# Mutating a nanobody against a glutaredoxin domain

The target is a glutaredoxin domain-containing protein from an Acidobacteriota bacterium.

Target sequence: MVKLIFYTRQNCHLCAVAKAVVRELQQYHDFQVEIRNVDDHPDWIRAYGDEVPVGIIGDRKVFKYRVKEDQLRLAILAS

Starting nanobody, numbered sequentially rather than by an antibody scheme: QVQLVESGGGLVQAGGSLRLSCAASGLTVSNSVNGWFRQAPGKEREFVAAITTDGSTTYADSVKGRFTISRDNSKNTQYLQMNSLKPEDTAVYYCAALELLYGYDDVDELYWGQGTQVTVSS

Backbone model:
Amino acid sequence: MVKLIFYTRQNCHLCAVAKAVVRELQQYHDFQVEIRNVDDHPDWIRAYGDEVPVGIIGDRKVFKYRVKEDQLRLAILAS
Amino acid sequence: QVQLVESGGGLVQAGGSLRLSCAASGLTVSNSVNGWFRQAPGKEREFVAAITTDGSTTYADSVKGRFTISRDNSKNTQYLQMNSLKPEDTAVYYCAALELLYGYDDVDELYWGQGTQVTVSS
């Protein structure tokens, strides 16, 4: 089962847009999403805080800042 | 510099067949996820087919059983064989390649072709 780790933040417009794209794709493709608010951990703030939203599958960053449905679809299929 | 160049589009009668080609330069098709998307006038671009690095294929329900995606690594080219074409298949077809990048500061990168018109007459 493909697992997308989705780093996000409250009050983040780009994060809300990205979340909508992720949820839309879940209607058509079987994958898990683990949502991580970067403000919950100093390590996440340091690693991803300036580039949220960030999507990670395995050891690949599959999107940062903006997500496009077609790109995320292909990234899920690659896994 | 990455380029994807589609060819093979045209006008065909319903029930006919076409084979689209997408020649890549600047990336290696065997190391990427390759796909086809299409956009009909007034509609959003939609997924058609994909082939992964290990050769697994996925198709949109509307084309399953009629379209076949493949690639020829020696020519660095991917193909979409379209059989039993219907007027509803009329669209501009775009090939796509997702370059998988594993570096610490890397993010996957999606490349697009310019599109090739397919018109299916009734």

All structures and binding effects here are predictions, not measurements.

## CDR1, CDR3 and the target helix

The first candidate, V33E+L98I, changes CDR1 and CDR3 and comes out far behind the starting design in the prediction. In that design, which remains the parent, Val33 rests against target Leu74 and Ala78, and Leu98 against helix residues Gln71, Leu74 and Ala75. The mutant cannot be placed reliably. A charge on this nonpolar patch could be costly, as could isoleucine's different branching, but the effects cannot be separated.

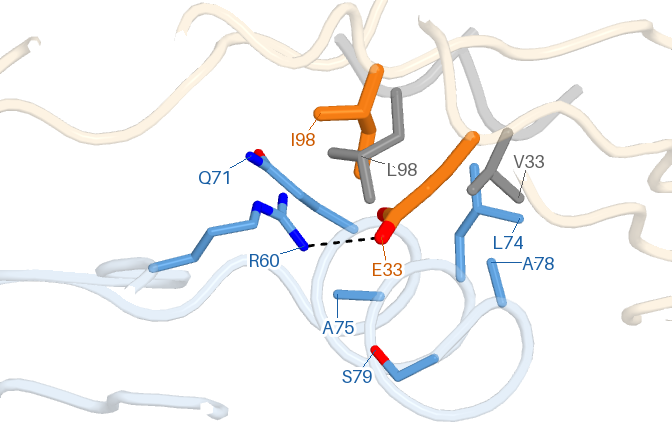
V33E+L98I near target Leu74, Ala75 and Ala78, with old side chains gray, new ones orange and target residues blue. Each close-up shows one of several predicted models, with close polar atoms joined by dashes; some don't hold up in repeat predictions, and the text doesn't count them.

L98F+V107D, both in CDR3, also falls far behind, with no dependable binding geometry. The parent's Val107 lies along a target strand, touching Lys61, Val62 and Phe63. Aspartate might seem a good partner for the lysine, but it gives up nonpolar surface, while phenylalanine adds bulk against the helix.

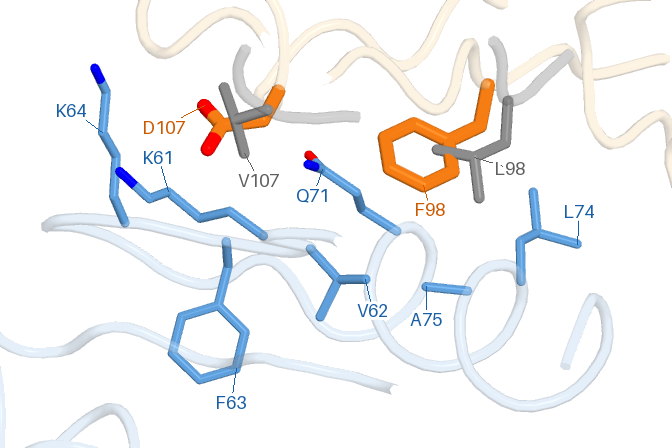
L98F+V107D with target strand residues Lys61 to Lys64 and helix residues Gln71, Leu74 and Ala75.

Further along CDR3, D108Y+L110I comes out behind the parent. Tyr108 keeps the backbone hydrogen bonds to target Lys61 and Gln71, but replaces Asp108's salt bridge to target Arg60 with simple packing. Ile110 trades target Asp70 for Leu74, and binder Leu100 loses target Ala78. The missing charge pair is a plausible cost, though it is not isolated.

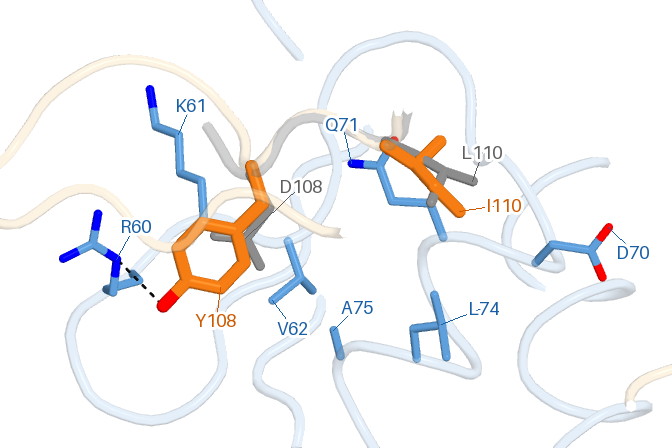
D108Y+L110I among target Arg60, Lys61, Asp70, Gln71 and Leu74.

The CDR3 pair L100M+Y102D lands far behind. Met100 still reaches target Arg60 but lacks leucine's contact with Ala78. Tyr102 also leans on that arginine, whereas Asp102 finds no lasting partner despite its complementary charge. Binder Asp108 loses its backbone hydrogen bond to target Lys61 and its contact with Val62, suggesting that the disturbance spreads along the loop.

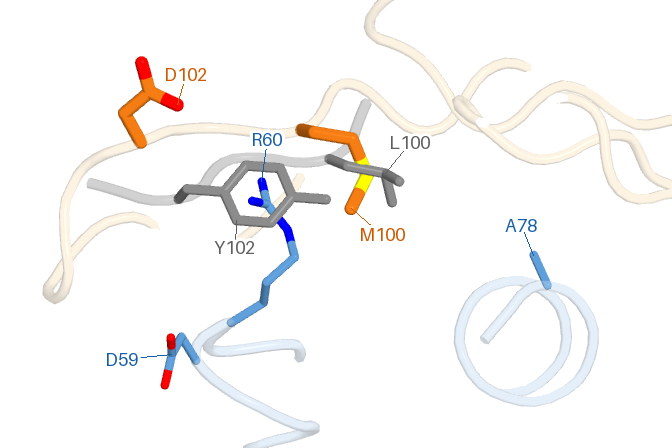
L100M+Y102D beside target Asp59, Arg60 and Ala78.

L98F on its own comes out far behind in the prediction. Leucine's fit against target Gln71, Leu74 and Ala75 gives way to an uncertain complex, probably because the ring is too bulky for the site. Since this mutation is damaging by itself, the earlier L98F+V107D result says little about aspartate at binder position 107.

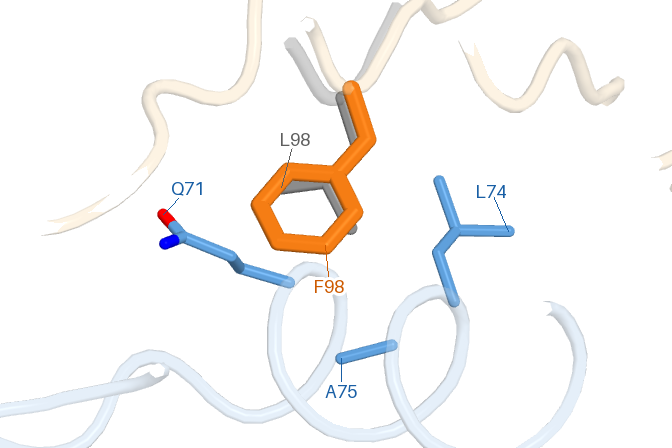
L98F facing target Gln71, Leu74 and Ala75.

## CDR2, CDR3 and the target's C-terminal region

T53N+Y104S, in CDR2 and CDR3, comes out ahead and becomes the parent. Thr53 has no stable partner, but Asn53 hydrogen-bonds to the target's terminal Ser79, including its backbone. Binder position 104 merely shifts from grazing target Lys61 to grazing Asp59.

Elsewhere, binder Thr52 gains target Leu77, and binder Asp54 and Tyr102 engage Ser79, while binder Phe47 and Asp108 lose target Leu77 and Val62, respectively. An amide suits a polar chain end, although removing the large Tyr104 may also help the loops settle.

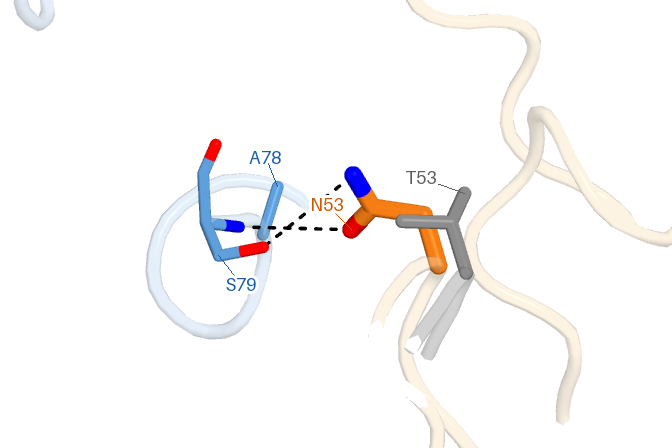
T53N next to target Ala78 and Ser79.

A50S+L110W, again in CDR2 and CDR3, drops far behind this new parent. Ala50 sits just within reach of target Leu74 and Leu77, and Leu110 touches target Gln71. The mutant has no trustworthy placement, so the cause could be a hydroxyl beside the leucines, a large indole against the helix, or both.

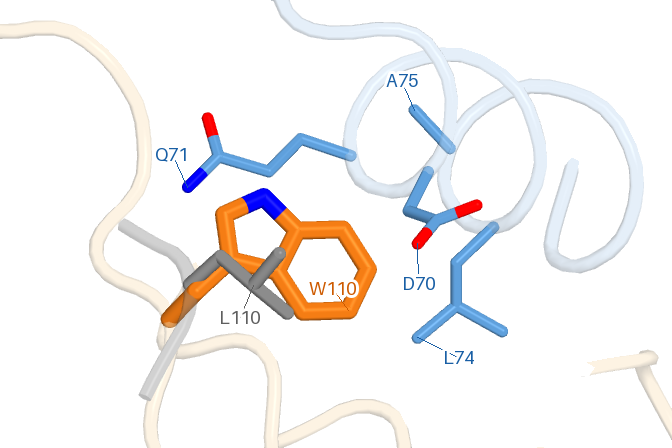
L110W with target Asp70, Gln71, Leu74 and Ala75.

## The loops and the target strand

With E99Q+L101S in CDR3, the candidate moves ahead in the prediction, and both mutations are kept. Leu101 only brushes target Asp59 and Arg60, whereas Ser101 hydrogen-bonds to the backbone of target Lys61. Binder Asp108 regains target Val62, although binder Leu98 loses Gln71 and binder Gly103 loses its hydrogen bonds to Asp59. A small hydroxyl plausibly suits the exposed strand backbone. Neither Glu99 nor Gln99 makes steady contact, but removing that charge could also matter.

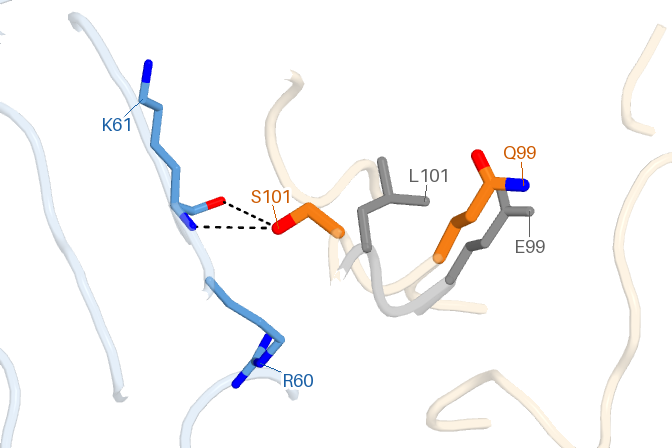
E99Q+L101S near target Arg60 and Lys61.

S30R, in CDR1, comes out about level with the parent and is not carried forward. Neither serine nor arginine holds on to the target, which probably explains why so large a change in size and charge matters so little.

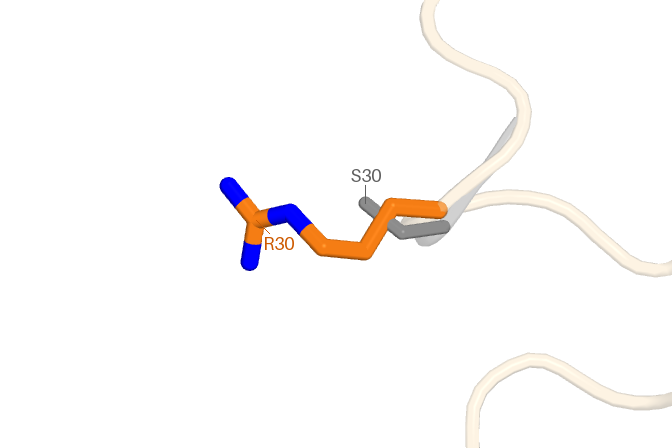
S30R, with no target residue close enough to draw.

The prediction puts the CDR3 pair L100W+L110F far behind. In the parent, Leu100 spans target Arg60 and Ala78, while Leu110 lies against target Asp70 and Gln71. With aromatic rings at both positions, no reliable complex emerges. Crowding at one or both sites is a reasonable guess, since the replacements remain hydrophobic.

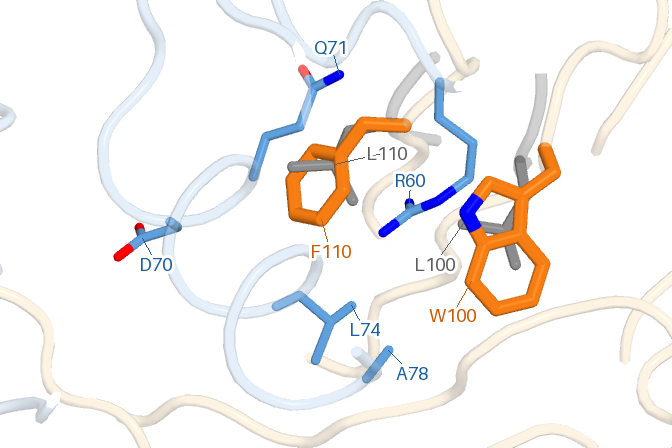
L100W+L110F with target Arg60, Asp70, Gln71 and Ala78.

D105K, also in CDR3, comes out ahead and joins the parent. Asp105 only grazes target Lys61, and Lys105 has no steady target contact at all. The new interactions belong to its neighbor Asp106, which forms salt bridges with target Lys61 and Lys64, while also approaching the like-charged Glu51. Reversing the charge at 105 seems to let Asp106 settle beside the lysines, so a mutation can help without touching the target itself.

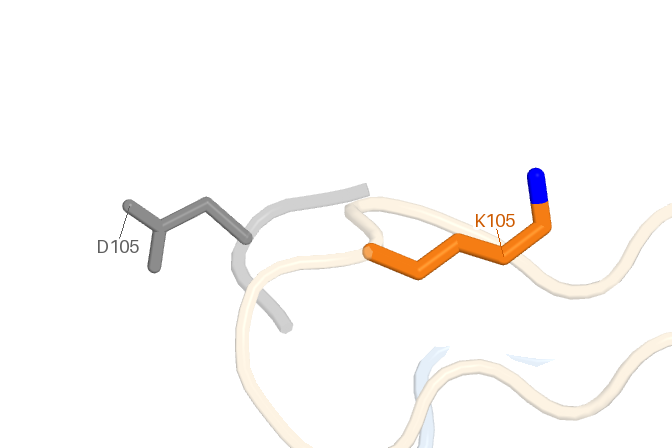
D105K, with the old binder laid onto the new pose and no target residue near enough to draw.

Near the start of CDR3, L98T falls far behind. The parent's Leu98 nestles against target Leu74 and Ala75, but the threonine variant cannot be positioned with confidence. Threonine is shorter and more polar, and phenylalanine, which is larger, also fares badly. The site appears to need leucine's shape as well as its nonpolar character.

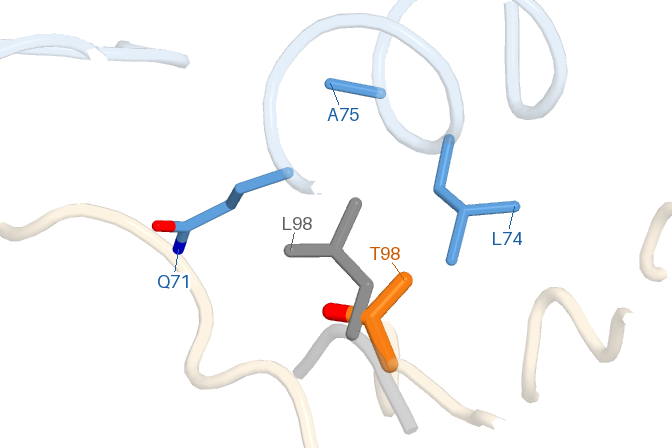
L98T opposite target Gln71, Leu74 and Ala75.

Y102W+V107I enlarges two CDR3 side chains and comes out behind. Tyr102 rests on target Arg60 and hydrogen-bonds to the Ser79 backbone, whereas Trp102 only skims Ser79. Ile107 keeps valine's contacts with target Lys61 and Phe63 and adds Lys64. The contacts point toward the lost tyrosine as the cost, but neither mutation is tested alone.

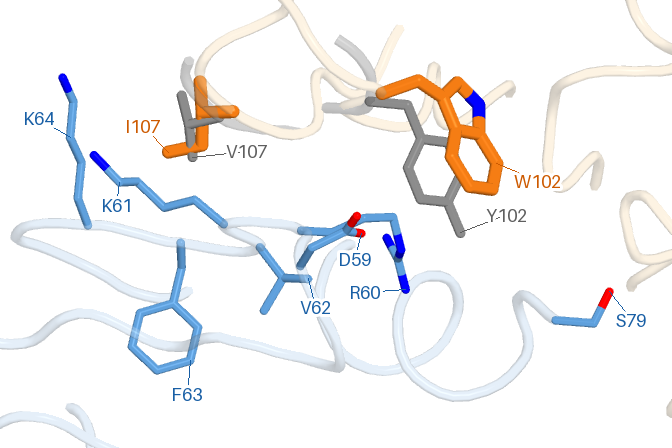
Y102W+V107I with target Arg60, Lys61, Phe63, Lys64 and Ser79.

## Along the helix, from target Asp70 to the chain end

V33P+N53F, in CDR1 and CDR2, trails far behind the parent. Pro33 keeps target Ala78 but loses Leu74, and Phe53 has neither asparagine's hydrogen bond nor any lasting contact. Binder Asp54 and Tyr102 also let go of target Ser79. Both the nonpolar patch and the polar network are thinned, and either loss could contribute.

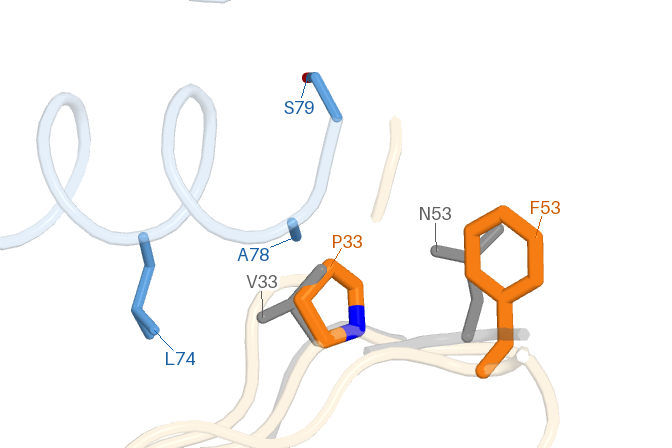
V33P+N53F beside target Leu74, Ala78 and Ser79.

At the end of CDR3, L110R comes out far behind in the prediction. Arg110 retains leucine's contact with target Gln71 and adds a salt bridge to Asp70, while framework Phe37 gains target Arg73. These contacts do not explain the result. One possibility is that partly burying a charge costs more than the bridge returns, especially as framework Arg45 already offers Asp70 a partner.

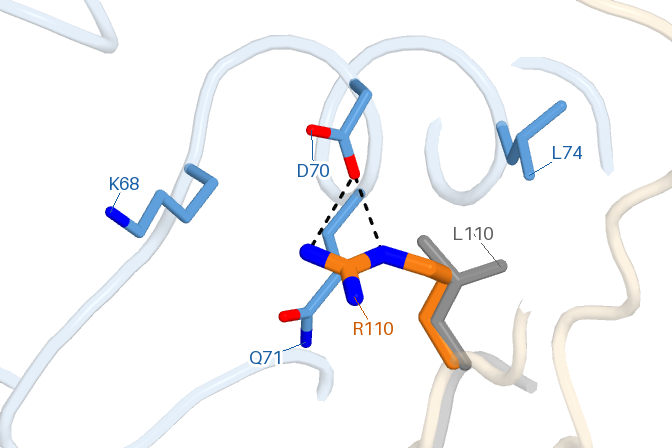
L110R among target Lys68, Asp70, Gln71 and Leu74.

The single CDR1 mutation V33W leaves the candidate far behind. Tryptophan keeps target Ala78 and reaches Arg60 and Ala75, but gives up Leu74, and the nanobody shifts. Binder Phe37, Phe47 and Thr52 lose target Asp70, Arg73 and Leu77, respectively. The large ring seems to win local contacts by levering other parts of the binder off the helix.

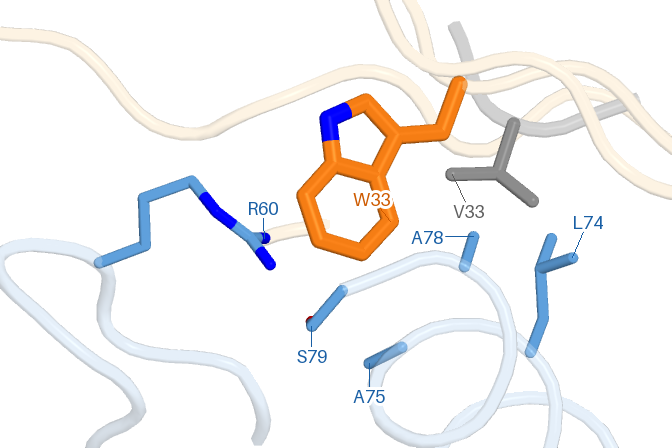
V33W with target Arg60, Leu74, Ala75 and Ala78.

## CDR3 around target Arg60 and Lys61

L100E+V107W comes out far behind the parent. Glu100 forms a salt bridge with target Arg60 but loses Ala78. Trp107 leaves target Phe63 for Arg60, Val62, Ala75 and Ala78, and its backbone pairs with that of Lys61. The binder moves, adding some helix contacts while its Asn53 and Asp54 detach from target Ser79. The new interactions apparently do not repay that displacement.

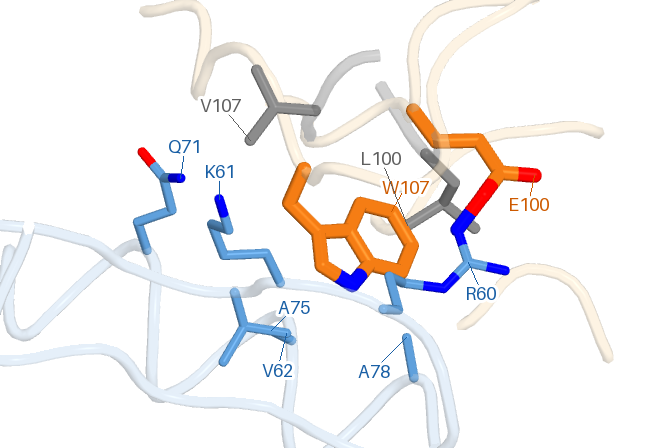
L100E+V107W near target Arg60, Lys61, Val62 and Ala78, with the old binder laid onto the new pose.

L100F falls behind in the prediction. Phenylalanine touches the same target residues as leucine, Arg60 and Ala78, but binder Tyr102 loses its hydrogen bond to the Ser79 backbone. The ring may nudge the nearby tyrosine out of place, which fits the idea that leucine's shape matters here.

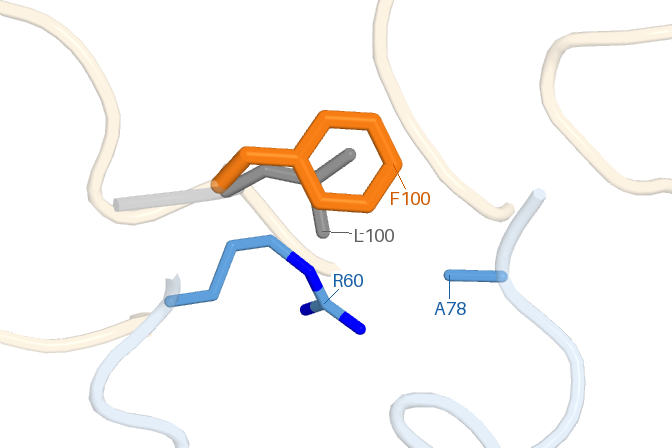
L100F with target Arg60 and Ala78.

D106Y+D108Q removes two negative charges and comes out far behind. Tyr106 only brushes target Lys61, giving up the salt bridges to Lys61 and Lys64. Gln108 keeps the backbone pairing with Lys61 but meets target Arg60 through a hydrogen bond and packing instead of a salt bridge.

Binder Gly103 and Ser104 gain backbone hydrogen bonds, while binder Leu100, Ser101 and Tyr102 lose their links to target Arg60, Lys61 and Ser79, respectively. Lost charge complementarity is the likely explanation, though each mutation's share is unknown.

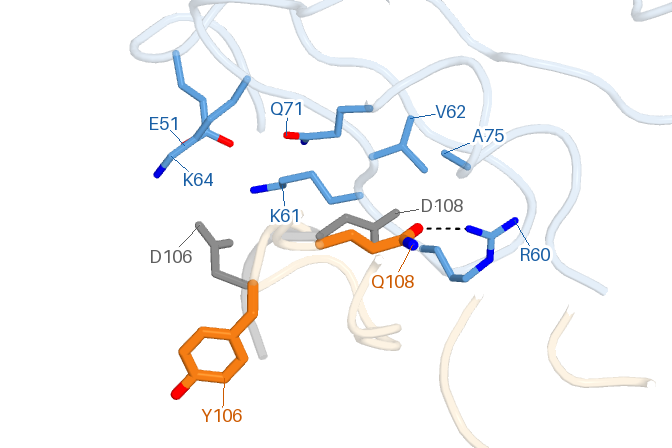
D106Y+D108Q among target Glu51, Arg60, Lys61 and Lys64.

## The whole interface

The best design carries T53N+E99Q+L101S+Y104S+D105K. It comes out far ahead of the starting nanobody in the prediction, and its interface is modelled with confidence.

Final sequence: QVQLVESGGGLVQAGGSLRLSCAASGLTVSNSVNGWFRQAPGKEREFVAAITNDGSTTYADSVKGRFTISRDNSKNTQYLQMNSLKPEDTAVYYCAALQLSYGSKDVDELYWGQGTQVTVSS

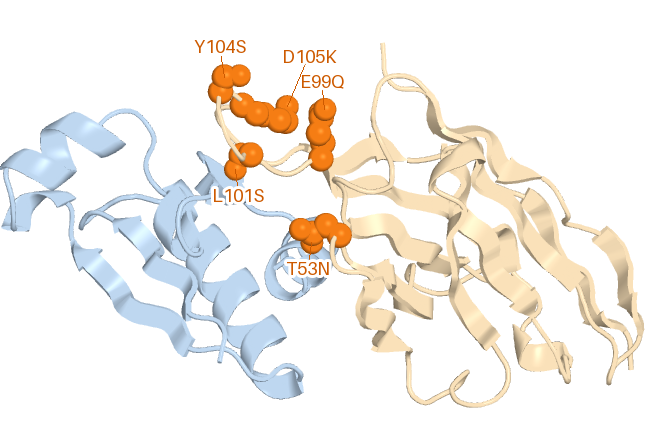
The final complex, with the target pale blue, the binder pale orange and side chains that differ from the start as orange spheres.

Against target Leu74, Ala75 and Ala78, the predictions favor modest aliphatic side chains: Val33, Leu98 and Leu100 on the binder, with Leu110 beside target Gln71. Framework Phe37, Arg45, Phe47 and Trp112 cover more of the helix, though no candidate tests them.

Along the target strand, the favored CDR3 offers negative charges and hydrogen bonds. Asp106 pairs with target Lys61 and Lys64, Asp108 with target Arg60, and both Ser101 and Asp108 bond to the Lys61 backbone, while Val107 supplies nonpolar contact with target Phe63. At target Ser79, the predictions favor hydrogen-bonding partners such as binder Asn53, Asp54 and Tyr102.

The predicted gains all come from mutating positions that had little or no target contact, leaving the closely fitted center intact. The predictions argue against aromatic or charged replacements in that center, against stripping the acidic pair from CDR3, and against changes that pull the loops away from Ser79, even when they add a contact elsewhere.